# Fitting a nanobody to an Acinetobacter nuclease-domain protein

A phenylalanine on a strand, in a surface otherwise rich in charged side chains, was the most distinctive residue of this binding site. The target was a Phage-Barnase-EndoU-ColicinE5/D-RelE like nuclease 3 domain-containing protein from Acinetobacter, possibly just one domain of it, and the binder was a 122-residue nanobody. All structures and effects described here are a structural model's predictions, plausible but never checked by measurement.

Target sequence: MTTINNSENLIEKVGGIDRAIALEAMLQKHAVPEGWKISIINGMWHRSSVGFTHSDLRTAISEHDEFKVGDLVVHPKFDNKKIYEIIKIKGDLFTVFYDRNSHSFRSDLRHATPSEIKAGHRLEAERHG

Starting nanobody: EVQLVESGGGLVQPGGSLTLSCAASGFRSILLTMAWYRQAPGKKRELVAGIRISGSTNYMDSVKGRFTISRDNAKNSVYLQMNSLRAEDTAVYYCARIDGYRRNYSESNLSWGQGTLVTVSS

In silico complex, binder last:
């Protein structure tokens, strides 16, 4: 096992990006030492001898918000559930590919989760209007 | 759940060629990011080649120019054409689906086939 510190895995293991952000905020609020290792059991964090640190969590959150060419993304506010690959980024204008090149704005996109990638399409598509 | 089945392995002389195939079944949507890995005796599995939805590819340095990864989405299949084979290419070759949004090839983000043995021997 060579890469257990994968940011994608950490975000999914804590229950998604929103829960990761909430957990990071809680660790900050309670001044949990940065070097403590944390495990999640039944939705509750605990100090443990294995697991991730507060710093690992902040890095994962930061990397989740940053888009790079080659990343897989979905359009959470659109009806289509296709998973796209980012081909080119020029400012806020993204070229994305499913079966042909098309354009999206940064605000249209989020990263696909590992579970969505395993399913081959966006999951739990709730419209936020 | 996707099932990946590799085929095409065998015994070949140095300088020879083989084509490996990987067929996906049980799931008919797009094969997203796919890769070939190999594991030689006593070594960790290593990435050989990857291919994205767009057809964009990447290769480990030692196989560049000799191996070609390709995909046929209509057949839910991925291929590895191996030319100019060398003894150090001897390994079990595995097809893998990459289950991460960034070409993250860590083992925790992969679905694996059972492998096909390639032996390069004079």
């Amino acid at each position: 096992m060579t890469t257990i510190n994968n940011s994608e895995n950490l975000i999914e293991k804590v229950g998604g990006i929103d829960r990761a952000i909430a957990l990071e905020a809680m660790l900050q609020k309670h001044a949990v030492p940065e070097g403590w290792k944390i495990s999640i059991i039944n939705g509750m964090w605990h100090r443990s001898s294995v697991g991730f640190t507060h710093s690992d969590l902040r890095t994962a959150i930061s990397e989740h918000d940053e888009f790079k060419v080659g990343d897989l993304v979905v359009h959470p506010k659109f009806d289509n559930k296709k998973i796209y690959e980012i081909i080119k980024i020029k400012g806020d204008l993204f070229t994305v590919f499913y079966d042909r090149n098309s354009h999206s704005f940064r605000s249209d996109l989020r990263h696909a989760t590992p579970s969505e990638i395993k399913a081959g399409h966006r999951l739990e598509a709730e419209r936020h209007g | 759940e996707v099932q990946l089945v590799e085929s095409g392995g065998g015994l070949v002389q140095p300088g020879g060629s083989l084509t490996l195939s990987c067929a996906a079944s049980g799931f008919r949507s797009i094969l997203l990011t796919m890769a070939w890995y190999r594991q030689a005796p006593g070594k960790k599995r290593e990435l050989v080649a990857g291919i994205r939805i767009s057809g964009s590819t990447n290769y480990m340095d030692s196989v560049k120019g000799r191996f070609t990864i390709s995909r046929d989405n209509a057949k839910n299949s991925v291929y590895l054409q191996m030319n100019s084979l060398r003894a150090e290419d001897t390994a079990v070759y595995y097809c893998a689906r990459i289950d991460g949004y960034r070409r993250n090839y860590s083992e925790s983000n992969l679905s694996w086939g059972q492998g096909t043995l390639v032996t390069v021997s004079s």

Numbering runs sequentially along each chain and follows no antibody scheme. Each candidate carried one edit in a nanobody binding loop (CDR1, CDR2 or CDR3) and was compared with the reference, the best design up to that point. The first reference was the starting nanobody, which could not be placed on the target with confidence.

## 1. S54→N

The edit S54→N, in CDR2, was predicted to be harmful and was dropped. It exchanged a small hydroxyl side chain for a larger amide. Neither design had a dependable pose, so no contacts could explain the decline.

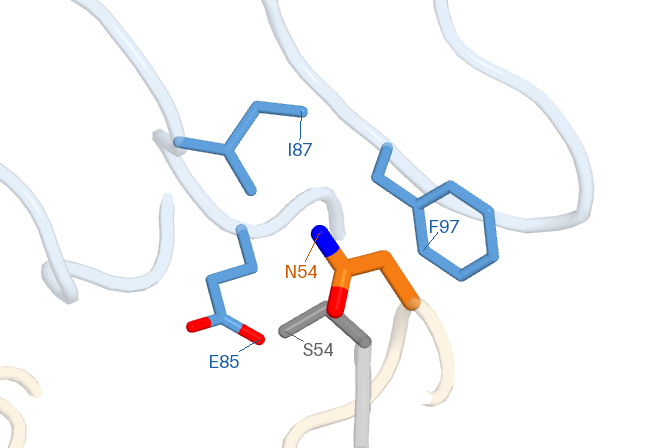
The S54→N edit, with the old side chain in gray, the new one in orange and target residues E85, I87 and F97 in blue. In every panel, a dashed line is a polar contact in that particular model; the description keeps to bonds found in a majority of the models.

## 2. L32→G

Computed binding went down with L32→G in CDR1, so leucine stayed. Glycine removes a hydrophobic side chain and loosens the backbone. Either might have mattered, but with both poses uncertain the cause remained open.

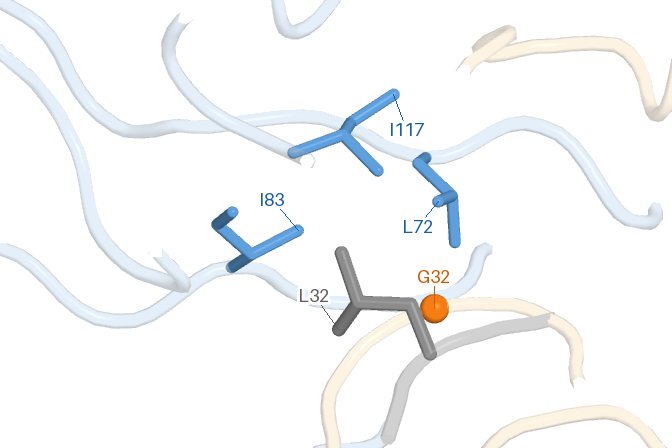
The L32→G edit beside target residues L72, I83 and I117.

## 3. N104→D

In CDR3, N104→D was predicted to be harmless but brought no gain. Aspartate added a negative charge in nearly the same shape. The nanobody still lacked a reliable placement, and the reference stood.

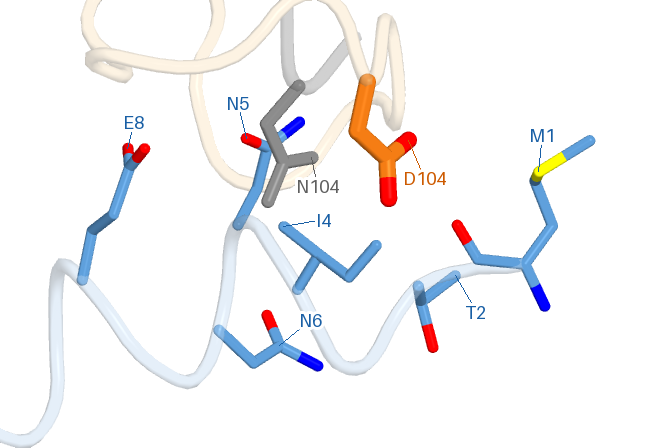
The N104→D edit near target residues N5, N6 and E8.

## 4. F27→I

The CDR1 edit F27→I was expected to make little difference. Trading an aromatic ring for a branched aliphatic group left the pose unresolved, and phenylalanine was retained.

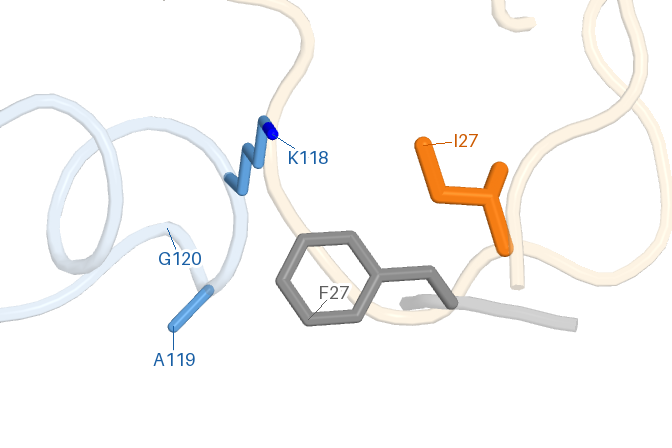
The F27→I edit with target residues K118, A119 and G120.

## 5. D99→Y

With D99→Y in CDR3, computed binding went up, and this candidate became the reference. The nanobody now had a credible pose, in which Y99 lay against the target's helical residues P114, I117 and K118. Proline, isoleucine and the hydrocarbon stem of lysine offer a largely nonpolar surface. It probably suited a broad aromatic ring better than a short carboxylate, which is costly to take out of water.

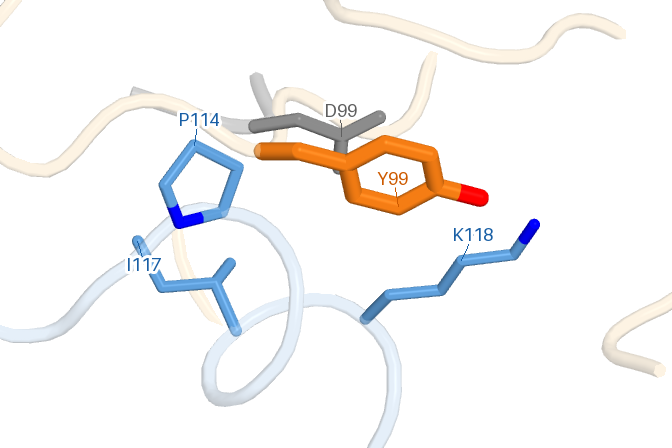
The D99→Y edit beside target residues P114, I117 and K118.

## 6. Y101→R

The CDR3 edit Y101→R was expected to hurt and was set aside. Y101 had rested against target residues E8, H64, D71 and H111, while its backbone hydrogen-bonded to E8 and to the backbone of L72. Arginine kept the L72 bond and the packing against both histidines. It added a salt bridge with E8 and hydrogen bonds to H64 and H111. Elsewhere, the nanobody's R52 gained a salt bridge with target E85, and its R102 a bond to the H64 backbone.

The packing against E8 and D71 was lost, however, along with the backbone bond to E8. The new polar contacts apparently did not make up for the fit of the ring.

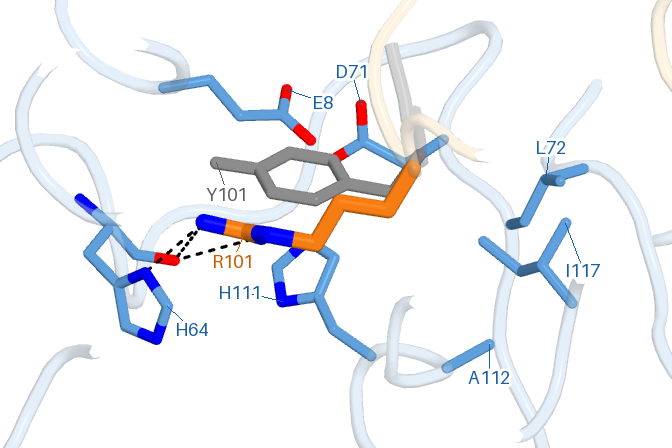
The Y101→R edit among target residues E8, H64, D71, L72 and H111.

## 7. N104→V

Computed binding held about level with N104→V in CDR3, and the reference was unchanged. Asparagine had touched the target's E8 and hydrogen-bonded to its N9, whereas valine made no lasting contact. Those interactions seemed to be worth little, as often happens when water can supply equivalent hydrogen bonds.

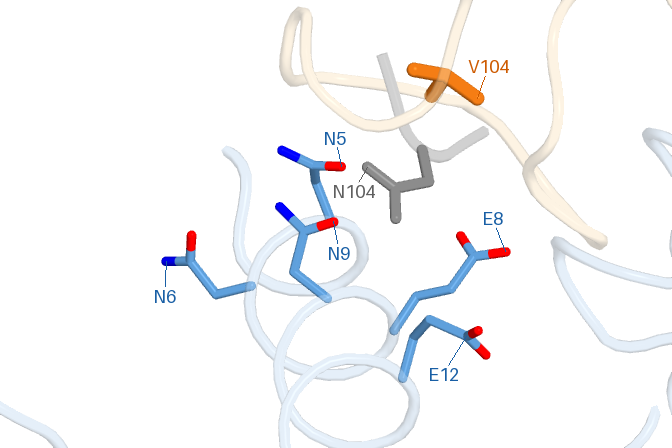
The N104→V edit near target residues N5, E8, N9 and E12.

## 8. R102→H

The edit R102→H, in CDR3, was predicted to be very harmful and was rejected. Arginine had formed a salt bridge with target D71, packed against K68 and D71, and hydrogen-bonded to the E66 backbone, while its own backbone bonded to E8. With histidine, the nanobody could no longer be placed reliably. Shorter and mostly uncharged, histidine probably lacked both the reach and the charge that this acidic region favored.

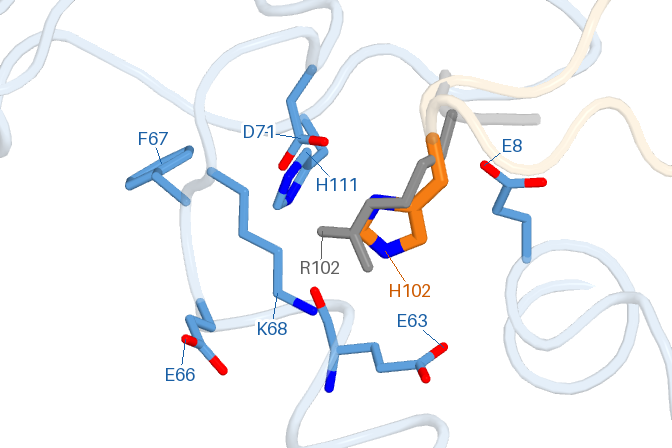
The R102→H edit with target residues E8, E66, K68 and D71.

## 9. I53→L

In CDR2, I53→L was expected to help, and it joined Y99 in the reference. Isoleucine had packed against target residues E85 and F97, the phenylalanine on the strand. Leucine preserved the backbone hydrogen bond to E85 but lay against F97 and Y98, while the nanobody's F27 lost touch with target G120. Leucine branches one carbon farther from the backbone, which may have fitted the aromatic pair better at no change in size.

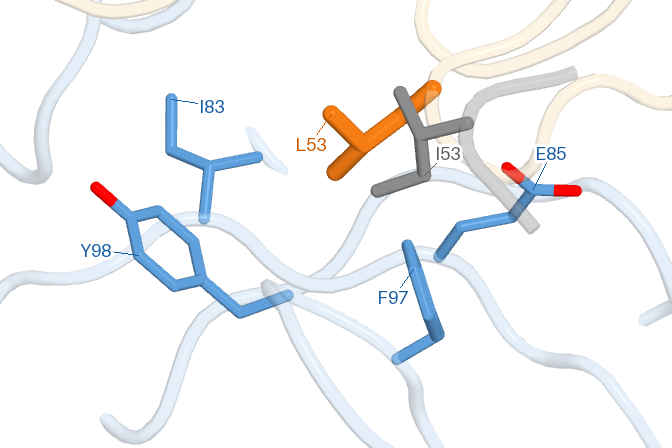
The I53→L edit beside target residues E85, F97 and Y98.

## 10. N58→T

The CDR2 edit N58→T was predicted to be neutral and was not adopted. Neither side chain engaged the target consistently, which probably explained the indifference. A backbone hydrogen bond from the nanobody's N104 to target E8 disappeared without evident cost.

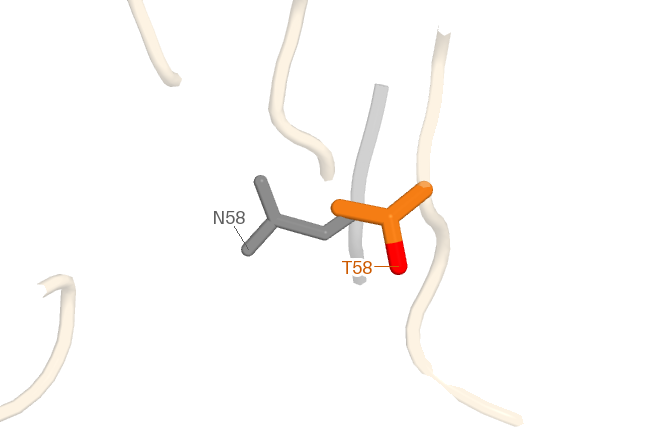
The N58→T edit, with no target residue close enough to be drawn.

## 11. Y101→M

Computed binding went down sharply with Y101→M in CDR3, so tyrosine remained. Methionine kept the backbone pairing with target L72 and the contact with H111, but no longer met H64 or D71. The losses spread: nanobody residues F27, Y99 and R102 parted from target residues A119, P114 and K118, respectively. Since arginine had also fared worse here, the broad, rigid ring probably braced the loop in a way that flexible side chains could not.

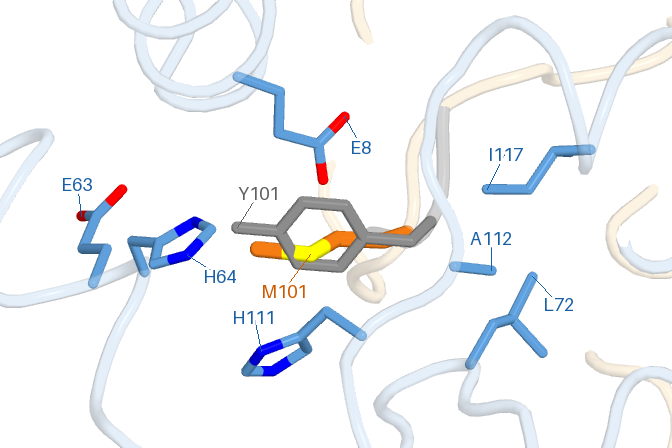
The Y101→M edit among target residues E8, H64, L72 and H111.

## 12. F27→I

Made in the current reference, F27→I was again predicted to be harmless, with no benefit to carry forward. The CDR1 phenylalanine had touched target A119, while isoleucine found no stable partner. Hydrogen bonds from the nanobody's R97 to the target's I117 backbone, and from the N104 backbone to target E8, also vanished. These contacts appeared to be dispensable.

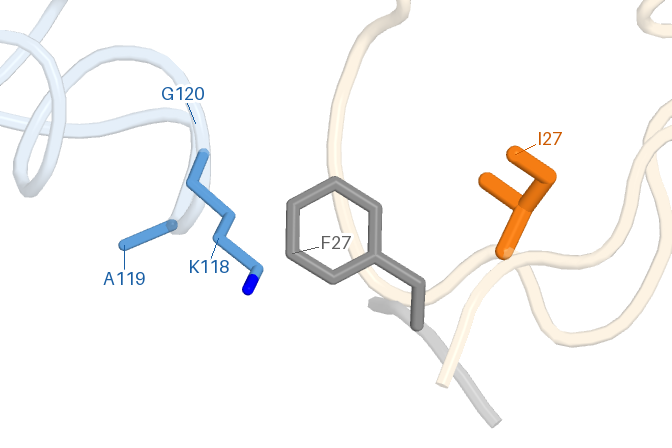
The F27→I edit near target residues K118, A119 and G120.

## 13. S54→I

The edit S54→I in CDR2 was expected to hurt badly and was discarded. Serine had hydrogen-bonded to target E85 through both its backbone and its hydroxyl, while sitting against F97. The isoleucine candidate had no trustworthy pose. Losing the hydroxyl and adding branched bulk plausibly prevented a close approach to the target's strands.

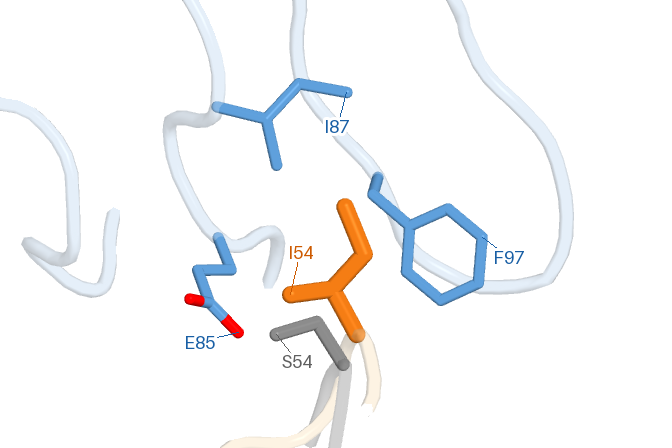
The S54→I edit with target residues E85, I87 and F97.

## 14. L53→F

Computed binding went down with L53→F in CDR2, and leucine was kept. Phenylalanine had the same target partners, bonding through its backbone to E85 and lying against F97 and Y98. Farther away, nanobody F27 lost target A119, Y101 lost target H64, and N104 lost its backbone bond to target E8. The larger ring may have shifted the whole nanobody, so that an unchanged set of local contacts concealed a poorer fit.

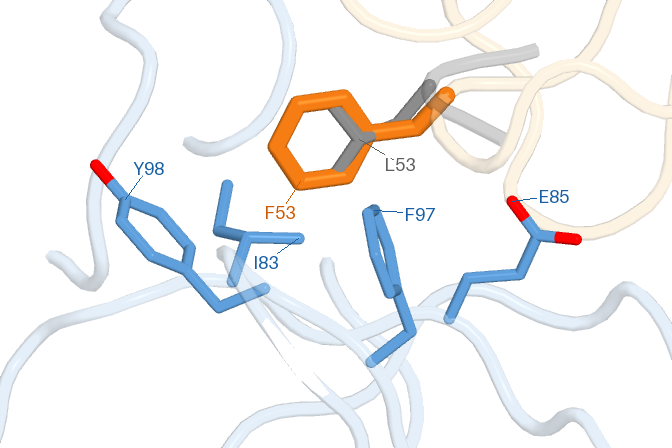
The L53→F edit beside target residues E85, F97 and Y98.

## 15. N104→A

The CDR3 edit N104→A was expected neither to help nor to hurt, and the reference stood. Alanine gave up asparagine's packing and backbone bond with target E8, while the nanobody's Y105 came into contact with that glutamate. Together with aspartate and valine, this suggested that position 104 depended little on its side chain.

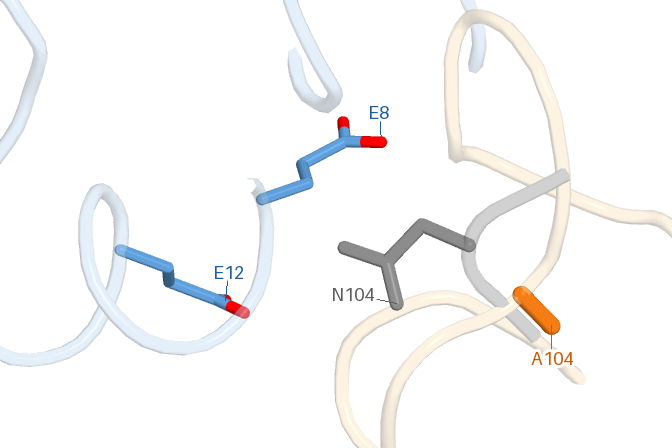
The N104→A edit near target residues E8 and E12.

## 16. R103→G

In CDR3, R103→G was predicted to be helpful and was carried into the reference. Arginine and glycine alike only grazed target E8, so local contacts did not explain the gain. Farther along the loop, however, the nanobody's N109 began to hydrogen-bond to and pack against target E12. Glycine allows backbone angles that other residues resist, and it may have let the loop settle against the target's helix.

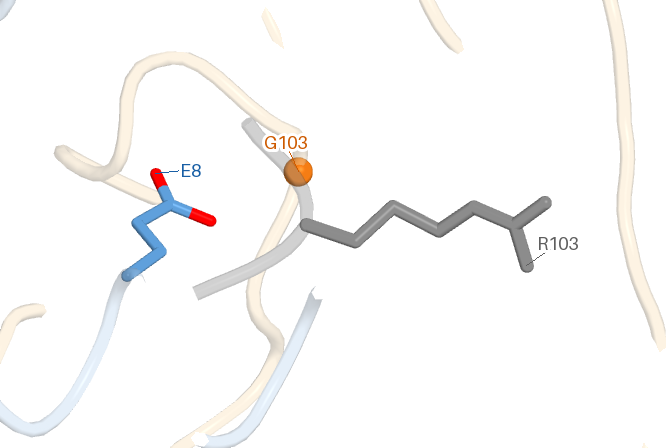
The R103→G edit with target residue E8.

## 17. S108→D

Computed binding scarcely moved with S108→D in CDR3, and serine stayed. Its hydrogen bond to target N9 gave way to a glancing contact from aspartate, and the nanobody's N104 stopped packing against target E8. As at position 104, a bond to N9 seemed expendable.

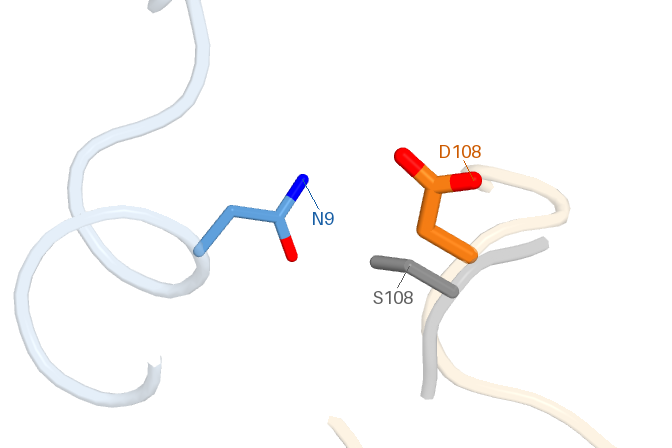
The S108→D edit beside target residue N9.

## 18. S54→K

The CDR2 edit S54→K was predicted to be severely harmful and was not kept. Serine had bonded to target E85 and rested against F97, whereas lysine left the nanobody without a convincing placement. A positive charge might have seemed a good partner for E85. Yet asparagine, isoleucine and lysine all fared worse despite their different chemistry, which suggested that space was tight and suited a small hydroxyl.

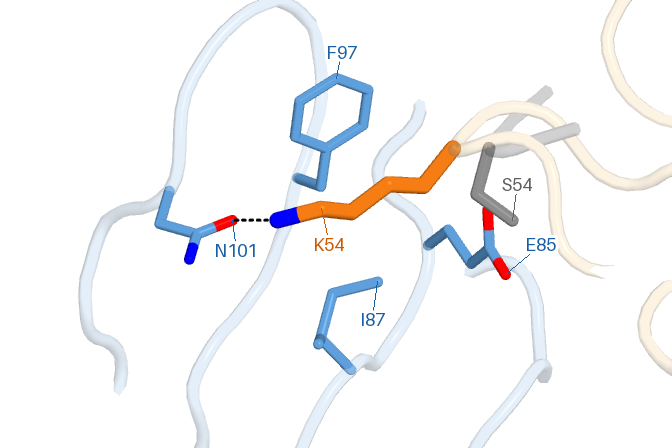
The S54→K edit with target residues E85, I87, F97 and N101.

## The resulting design and the target's preferences

The best design was candidate 16, which combined D99→Y, I53→L and R103→G. Its computed binding was far better than that of the start, and its interface was predicted with moderate confidence.

Final nanobody: EVQLVESGGGLVQPGGSLTLSCAASGFRSILLTMAWYRQAPGKKRELVAGIRLSGSTNYMDSVKGRFTISRDNAKNSVYLQMNSLRAEDTAVYYCARIYGYRGNYSESNLSWGQGTLVTVSS

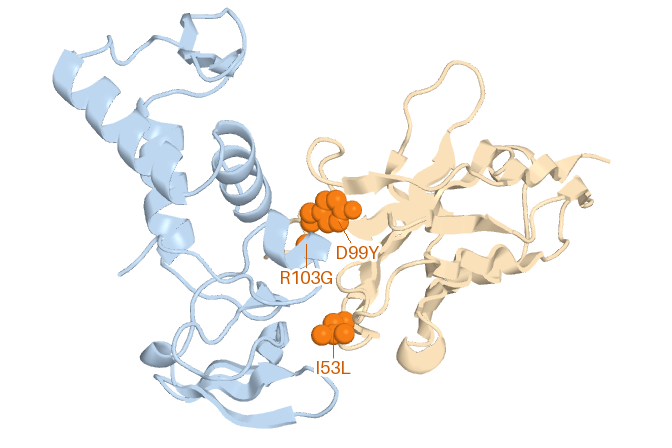
The whole final complex, with the target in pale blue, the nanobody in pale orange and the side chains changed by I53→L, D99→Y and R103→G as orange spheres.

In the nanobody's CDR3, the predictions favored tyrosine at 99 for the target's P114, I117 and K118, tyrosine at 101 for its H64 and H111, and arginine at 102 for its D71. Glycine was preferred to arginine at 103, perhaps for its flexibility. In CDR2 they favored leucine at 53 against target F97 and Y98, followed by a small serine at 54 to bond with target E85. In CDR1, leucine was preferred to glycine at 32, where it lay against target L72, I83 and I117 in the final model.

Nanobody positions 27, 58, 104 and 108 tolerated the replacements tried. The predictions argued against aspartate at 99, flexible substitutes for the ring at 101, histidine at 102, isoleucine or a bulky ring at 53, larger side chains at 54, and removal of the side chain at 32.